# Shaping a nanobody against an ABC transporter ATP-binding protein

The target is the ATP-binding protein of an ABC transporter from Desulfurellales, or possibly one domain of it. Its site consists mostly of helices and loops, which mix hydrophobic and charged side chains.

Target sequence: MILSASNIKKSFKSGKSETLVLNNINFNVEEGQMVAIMGVSGSGKSTLLHILGLLDEPDSGDVYFSGEKINFTDKKNLALLRNANIGFVFQFYSLINELSVLENVLLPTMINGIIKIDYAKELLLRVGINQEFFNKRSYNLSGGEKQRVAIARALINNPKVIITDEPTSNIDENNAKLLMSLLRDLQQSFNTTVVISTHSNKIARFCDTTYFLSEGVLTNEDNS

Starting nanobody (VHH): QVQLVESGGGLVQAGGSLRLSCAASGNFDELIIMGWYRQTPGSQRELVATIVLDSLFSAGNTNYVDSVKGRFTISGDNAKNTVYLQMSSLKPEDTAVYYCNLELVPLDGVLRTNYWGQGTQVTVSS

Predicted structure:
Amino acid sequence: MILSASNIKKSFKSGKSETLVLNNINFNVEEGQMVAIMGVSGSGKSTLLHILGLLDEPDSGDVYFSGEKINFTDKKNLALLRNANIGFVFQFYSLINELSVLENVLLPTMINGIIKIDYAKELLLRVGINQEFFNKRSYNLSGGEKQRVAIARALINNPKVIITDEPTSNIDENNAKLLMSLLRDLQQSFNTTVVISTHSNKIARFCDTTYFLSEGVLTNEDNS
Amino acid sequence: QVQLVESGGGLVQAGGSLRLSCAASGNFDELIIMGWYRQTPGSQRELVATIVLDSLFSAGNTNYVDSVKGRFTISGDNAKNTVYLQMSSLKPEDTAVYYCNLELVPLDGVLRTNYWGQGTQVTVSS
């Protein structure tokens, strides 16, 4: 398994009350697979993806990456692991409005100082962004174009895993299908593992396996 | 530890000018974006202007909300981690508490950190 999680629990406090968002989650994905996590808004999908992406630590349980247990207290090593191994695509893009398209894609390369300008341009062309857009601010792009830029950014360091949180929810249905087809093609070309959160059965059908998250519980059952 | 020191607010007549400043203490290896947001009672805090202070590619790039374009100018001093907002042709609707913001974008790509000043009152009288 390239990425796995055992007995994950996560709660958040709201005032004096505590809400259990993830209740004993077990999750596995093999290298080169594309997996969907289905659930409604508020089911804990983003919380789970943040833990799997090493962005947030669980209250209890363990995360394994390439068979090795993650130490969430070693923040420097964790940041290096994320930068080298995990790409992210978010529902609201997380592009920096003050940077150009090209600069947004290059941002993850800055941690080690090895700037991959030609490769960034290649990735942008691969995701369907014409070179006339490279020096435009990301602010000026459509939602679909922003997600294509975010995918290129996610790929720049040749990650083993891409984590995507509702990648098509702000995109019309036709462009959502095109984006998912692109993501599947890229996943196969780079032999990358992809974990997708979605509330759409249509989006989940692009994936090899589907998990269901409801009220903090993850199951692989949905067949009757 | 990051601290933001704001100055320059006050009372001014419509059509007048003010200059706000904000200095950030600390050493930064991250992408640094500084700027100003404003808030009136009962409203959400809104962007006014931002500038990229320190970046390999984009130092000096600015962003403005449409309502202030042509009237407000943001500038920065990278050596002092300081940002300035020159406000001209002030209108009563510019009356608000103005907050300095520092955004650090870590080069691991994802976890952004925002720091806020205490705010300074700008009041534009007719």

Numbering is sequential along each chain and follows no antibody scheme. All structures and binding changes here are computed predictions, with no measurement to confirm them. Each variant is made from the working design, the best so far, and compared with it.

## 1. L107D

Q: What does L107D do in the binder's CDR3 loop?

A: Predicted affinity is about the same, so the starting design stays. Binder Leu107 lies against target Met110 and Ile111, whereas aspartate touches Asn83 and Ile111. Elsewhere, binder Asn63 gains contact with target Glu98, and binder Phe57 leaves target Met110. These gains and losses may cancel.

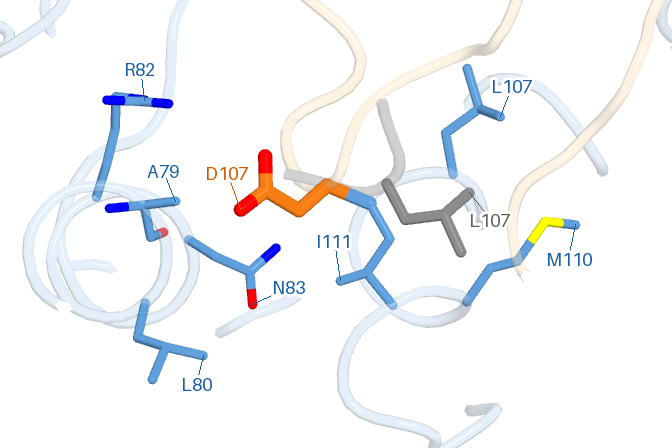
L107D near target Asn83, Met110 and Ile111, with the old side chain gray, the new one orange and target residues blue. Here and below, any dashes link polar atoms that lie close in one sampled model; a bond that most other predictions lack is treated as absent in the text.

## 2. G109T

Q: How does the CDR3 replacement G109T fare?

A: It is predicted to boost binding greatly, and the variant becomes the working design. Glycine has no lasting target contact, while threonine rests against target Leu55 and Arg82. Binder Asn61 adds a hydrogen bond to target Glu103, and binder Asp108 reaches target Asn83 and Ile111, although binder Val110 leaves target Leu55, Phe88 and Phe90. A small branched side chain plausibly fills a gap and steadies the loop.

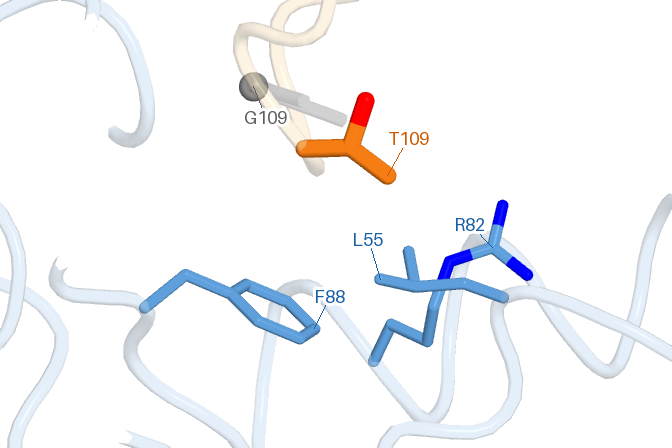
G109T beside target Leu55, Arg82 and Phe88.

## 3. F57L

Q: What follows from F57L in CDR2?

A: Predicted binding is essentially unchanged, and the replacement is not kept. Like phenylalanine, leucine touches target Glu103 and Met110, and it adds Leu99. Binder Asp108 loses contact with target Ile111. An aromatic ring appears dispensable here.

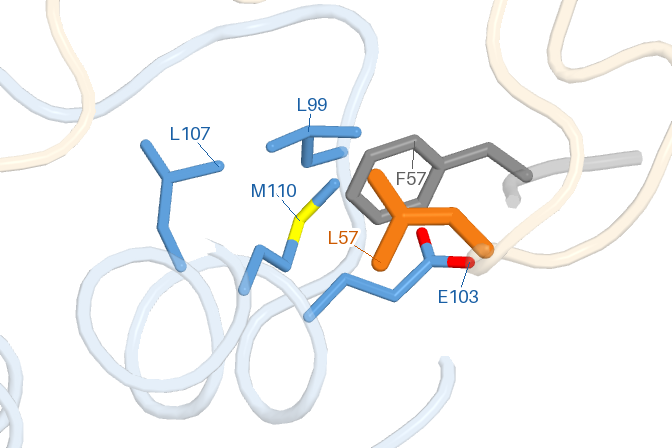
F57L among target Leu99, Glu103, Leu107 and Met110.

## 4. V52K+V110L

Q: What happens with V52K+V110L, in CDR2 and CDR3?

A: This variant is a far poorer predicted binder and is set aside. Binder Val52 sits against target Glu98; lysine instead touches target Leu99 and forms a salt bridge with Glu103. Binder Leu110 keeps valine's contact with target Arg153, adding target Leu107 and a backbone hydrogen bond to Ser94.

However, binder Thr50 and Asn61 lose their hydrogen bonds to target Glu98, and Asn61 also loses its bond to target Glu103. That network may be worth more than the new contacts, though neither replacement is tested alone.

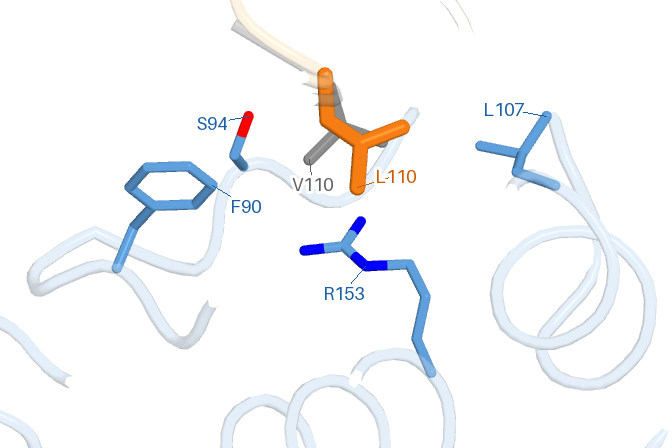
V110L with target Phe90, Ser94, Leu107 and Arg153.

## 5. T50I+V105Y+L111M

Q: How does T50I+V105Y+L111M, spanning CDR2 and CDR3, compare?

A: Predicted affinity is much lower, so the working design stands. In CDR3, Tyr105 still meets target Ile96, and Met111 still meets target Leu55 and Phe90. Isoleucine lacks the hydroxyl through which binder Thr50 bonds to target Glu98, and only grazes that residue. Binder Ile33 also leaves Glu98, while binder Asn61 and Arg112 lose hydrogen bonds to target Glu103 and the Leu95 backbone, respectively. Lost polar contacts are a plausible cause, but the blame cannot be divided.

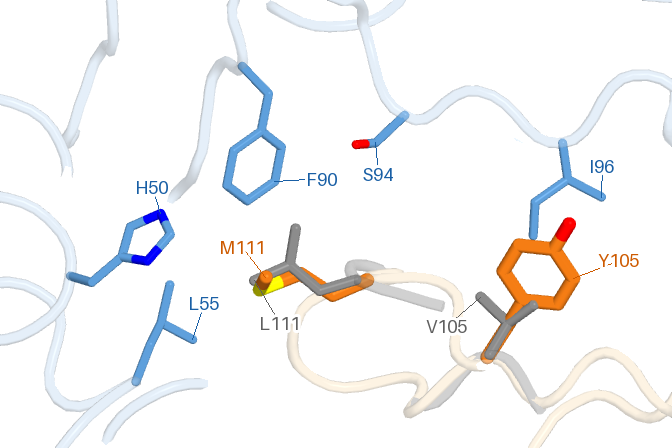
L111M and V105Y near target Leu55, Phe90 and Ile96.

## 6. L56D+E103R+L107Y

Q: What comes of L56D+E103R+L107Y, across CDR2 and CDR3?

A: The variant is a better predicted binder, and all three replacements carry forward. Binder Glu103 holds a negative charge near target Glu98, and arginine turns that likely repulsion into a salt bridge. Binder Tyr107 keeps leucine's contacts with target Met110 and Ile111 and extends to the target's own Leu107. In CDR2, Asp56 retains little of leucine's contact with target Met110. Charge matching and broader packing could both contribute.

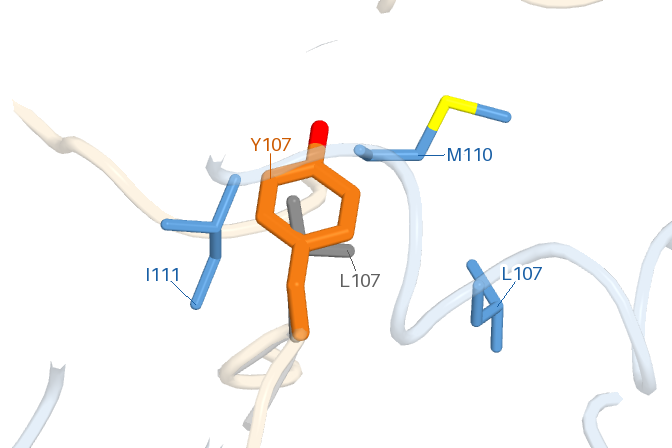
Binder L107Y against target Leu107, Met110 and Ile111.

## 7. T50H+Y107D+T109W

Q: What is the effect of T50H+Y107D+T109W, in CDR2 and CDR3?

A: The combination is predicted to diminish binding and is dropped. The nanobody sits differently on the target. Binder His50 touches target Met110, giving up threonine's hydrogen bond to Glu98. Binder Asp107 leaves tyrosine's hydrophobic patch and merely brushes target Leu55. Binder Trp109 trades target Leu55 and Arg82 for Leu107 and Pro108. These changes may reflect the overall move as much as local chemistry.

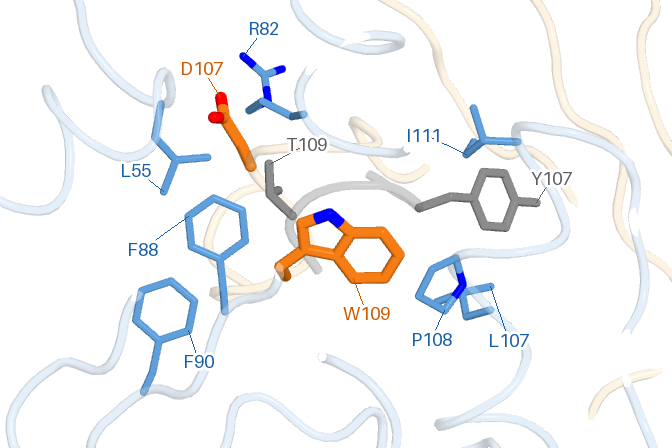
T109W and Y107D with target Leu55, Arg82, Leu107, Pro108 and Ile111.

## 8. V52F+Y107M+T109E

Q: Where does V52F+Y107M+T109E, in CDR2 and CDR3, lead?

A: Predicted affinity is far lower, and nothing is kept. The old side chains touch three parts of the target: binder Val52 at Glu98, Tyr107 around Met110, and Thr109 at Leu55 and Arg82. The variant cannot be placed reliably, so no new contacts explain the result.

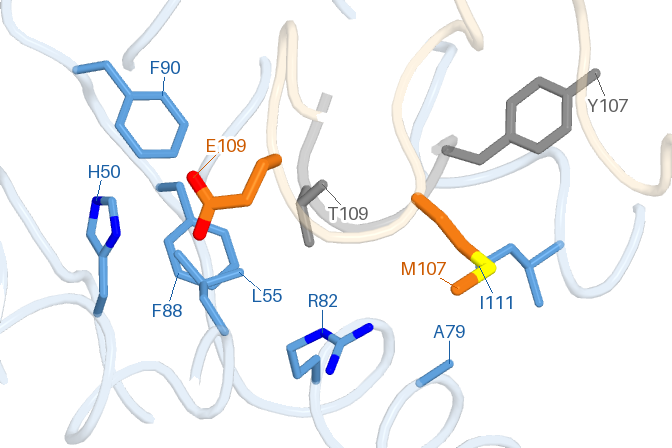
Y107M and T109E, laid onto the working design's pose, near target Leu55, Arg82 and Ile111.

## 9. F57L+T109I

Q: How does F57L+T109I, in CDR2 and CDR3, turn out?

A: It is a poorer predicted binder, so the working design remains. Binder Phe57 now touches target Leu99, Glu103, Leu107 and Met110; leucine keeps only Glu103 and Met110. Binder Ile109 abandons threonine's partners, target Leu55 and Arg82, for Leu107 and Arg153, while binder Val110 swaps target Leu107 for Phe90. Because F57L alone is neutral in variant 3, suspicion falls on T109I, although the background differs.

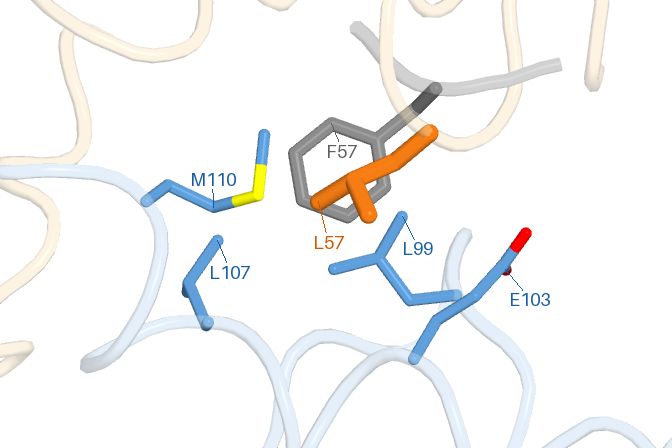
F57L beside target Leu99, Glu103, Leu107 and Met110.

## 10. F57L+Y107L+T109G

Q: What about F57L+Y107L+T109G, which pairs the CDR2 leucine with two starting CDR3 residues?

A: It is predicted to diminish binding sharply and is discarded. No dependable pose emerges, leaving the new contacts unknown. Glycine removes the side chain that meets target Leu55 and Arg82, so the loss fits variant 2. Removing both aromatic rings from target Leu107 and Met110 may also matter.

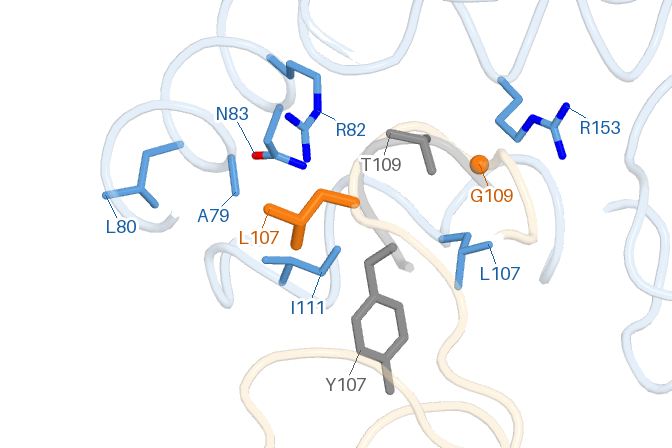
Y107L and T109G with target Arg82, Asn83, Leu107 and Ile111.

## 11. F57L+S58G

Q: What do the adjacent CDR2 replacements F57L+S58G do?

A: Predicted affinity is higher, and both enter the working design. Binder Leu57 keeps phenylalanine's contacts with target Glu103, Leu107 and Met110 but loses Leu99. Binder Ser58 only skims target Glu103, and glycine is similarly marginal beside Leu99 and Glu103. The contacts do not explain the gain; glycine's flexibility might ease the loop's fit, but S58G is never tested alone.

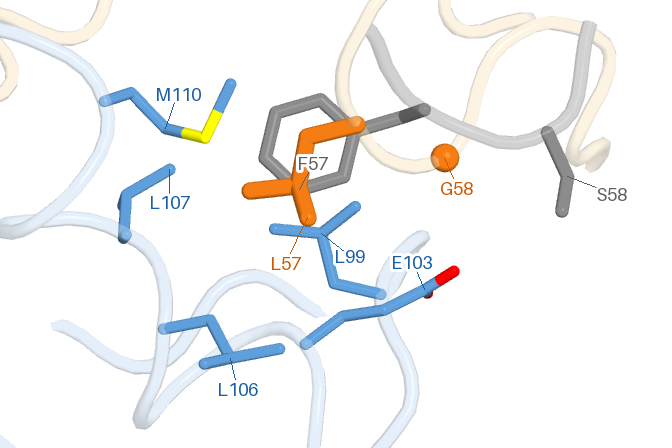
F57L and S58G near target Leu99, Glu103, Leu107 and Met110.

## 12. V110Q

Q: How does the design respond to V110Q in CDR3?

A: It becomes a much poorer predicted binder, so valine stays. Binder Val110 nestles against target Leu107 and Arg153, while the glutamine variant has no trustworthy placement. A longer, polar side chain may be costly to bury against leucine and the hydrocarbon stem of arginine.

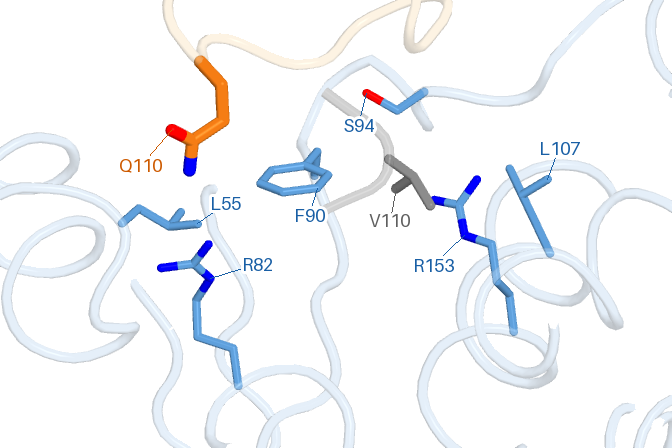
V110Q, laid onto the working design's pose, near target Phe90, Leu107 and Arg153.

## 13. Y107T

Q: What does Y107T change in CDR3?

A: Predicted affinity is far lower, and tyrosine is retained. Its ring spans target Leu107, Met110 and Ile111; with threonine, the binding arrangement is uncertain. Threonine may be too short to cover this patch. Yet the small aspartate matches leucine in variant 1, so the cost may reflect losing tyrosine specifically, or the changed background.

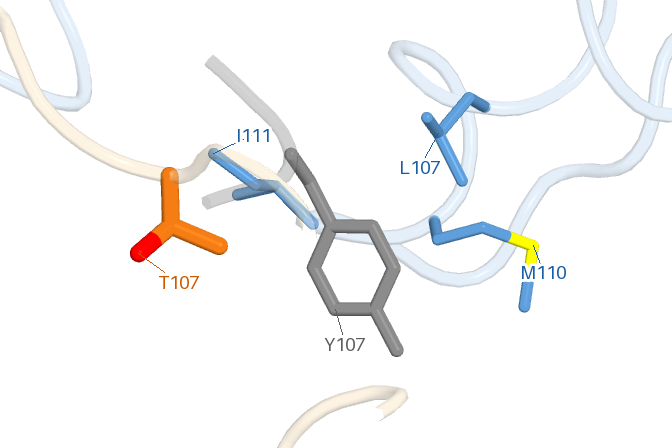
Y107T, laid onto the working design's pose, beside target Leu107, Met110 and Ile111.

## 14. Y107R+L111V

Q: What results from Y107R+L111V, both in CDR3?

A: The pair is predicted to diminish binding greatly and is not adopted. The nanobody shifts, and its Arg107 leaves tyrosine's patch for glancing contacts with target Asn83, Phe90 and Pro108. Binder Leu111 touches target Phe90, but the shorter valine finds no consistent partner. Binder Asp108 also loses target Ala79, Asn83 and Ile111. Either replacement could loosen the loop's packing.

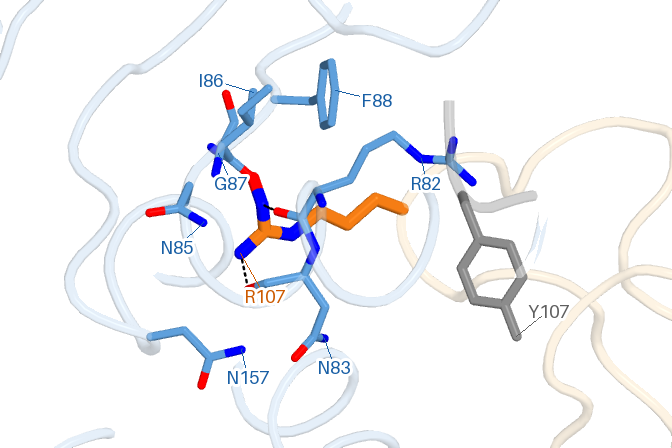
Y107R, with the old binder laid onto the new pose, near target Arg82, Asn83 and Phe88.

## The resulting design

Variant 11 is the best overall and a far better predicted binder than the start, with a confidently modelled interface. It carries L56D+F57L+S58G+E103R+L107Y+G109T.

Final sequence: QVQLVESGGGLVQAGGSLRLSCAASGNFDELIIMGWYRQTPGSQRELVATIVLDSDLGAGNTNYVDSVKGRFTISGDNAKNTVYLQMSSLKPEDTAVYYCNLRLVPYDTVLRTNYWGQGTQVTVSS

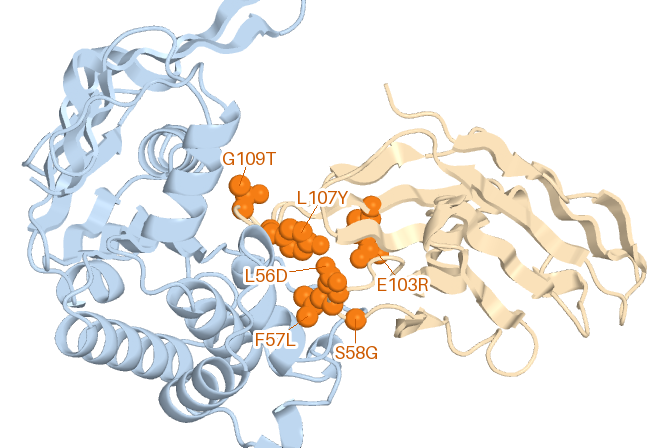
The final complex, with the target pale blue, the binder pale orange and side chains that differ from the start as orange spheres.

## What this target wants

In CDR3, the predictions favor threonine at 109 against target Leu55 and Arg82, the only gain traced to a single replacement. They also favor tyrosine at 107 across target Leu107, Met110 and Ile111, and compact, nonpolar valine at 110 beside target Leu107 and Arg153. Binder Asp108 pairs with target Arg82, while binder Val105 and Leu111 supply hydrophobic contacts to target Ile96 and Phe90.

Around target Glu98, the favored design offers hydrogen bonds from binder Thr50 and framework Asn61, a small hydrophobic Val52 and a positive Arg103. Binder position 57 accepts leucine or phenylalanine against target Met110, with leucine plus Gly58 preferred. Most of this evidence comes from combined replacements.

The predictions argue against glycine at binder position 109, glutamine at 110 and trading Tyr107 for threonine. More tentatively, they disfavor larger residues at 109 and changes that break the hydrogen bonds to target Glu98, even when a new salt bridge forms nearby.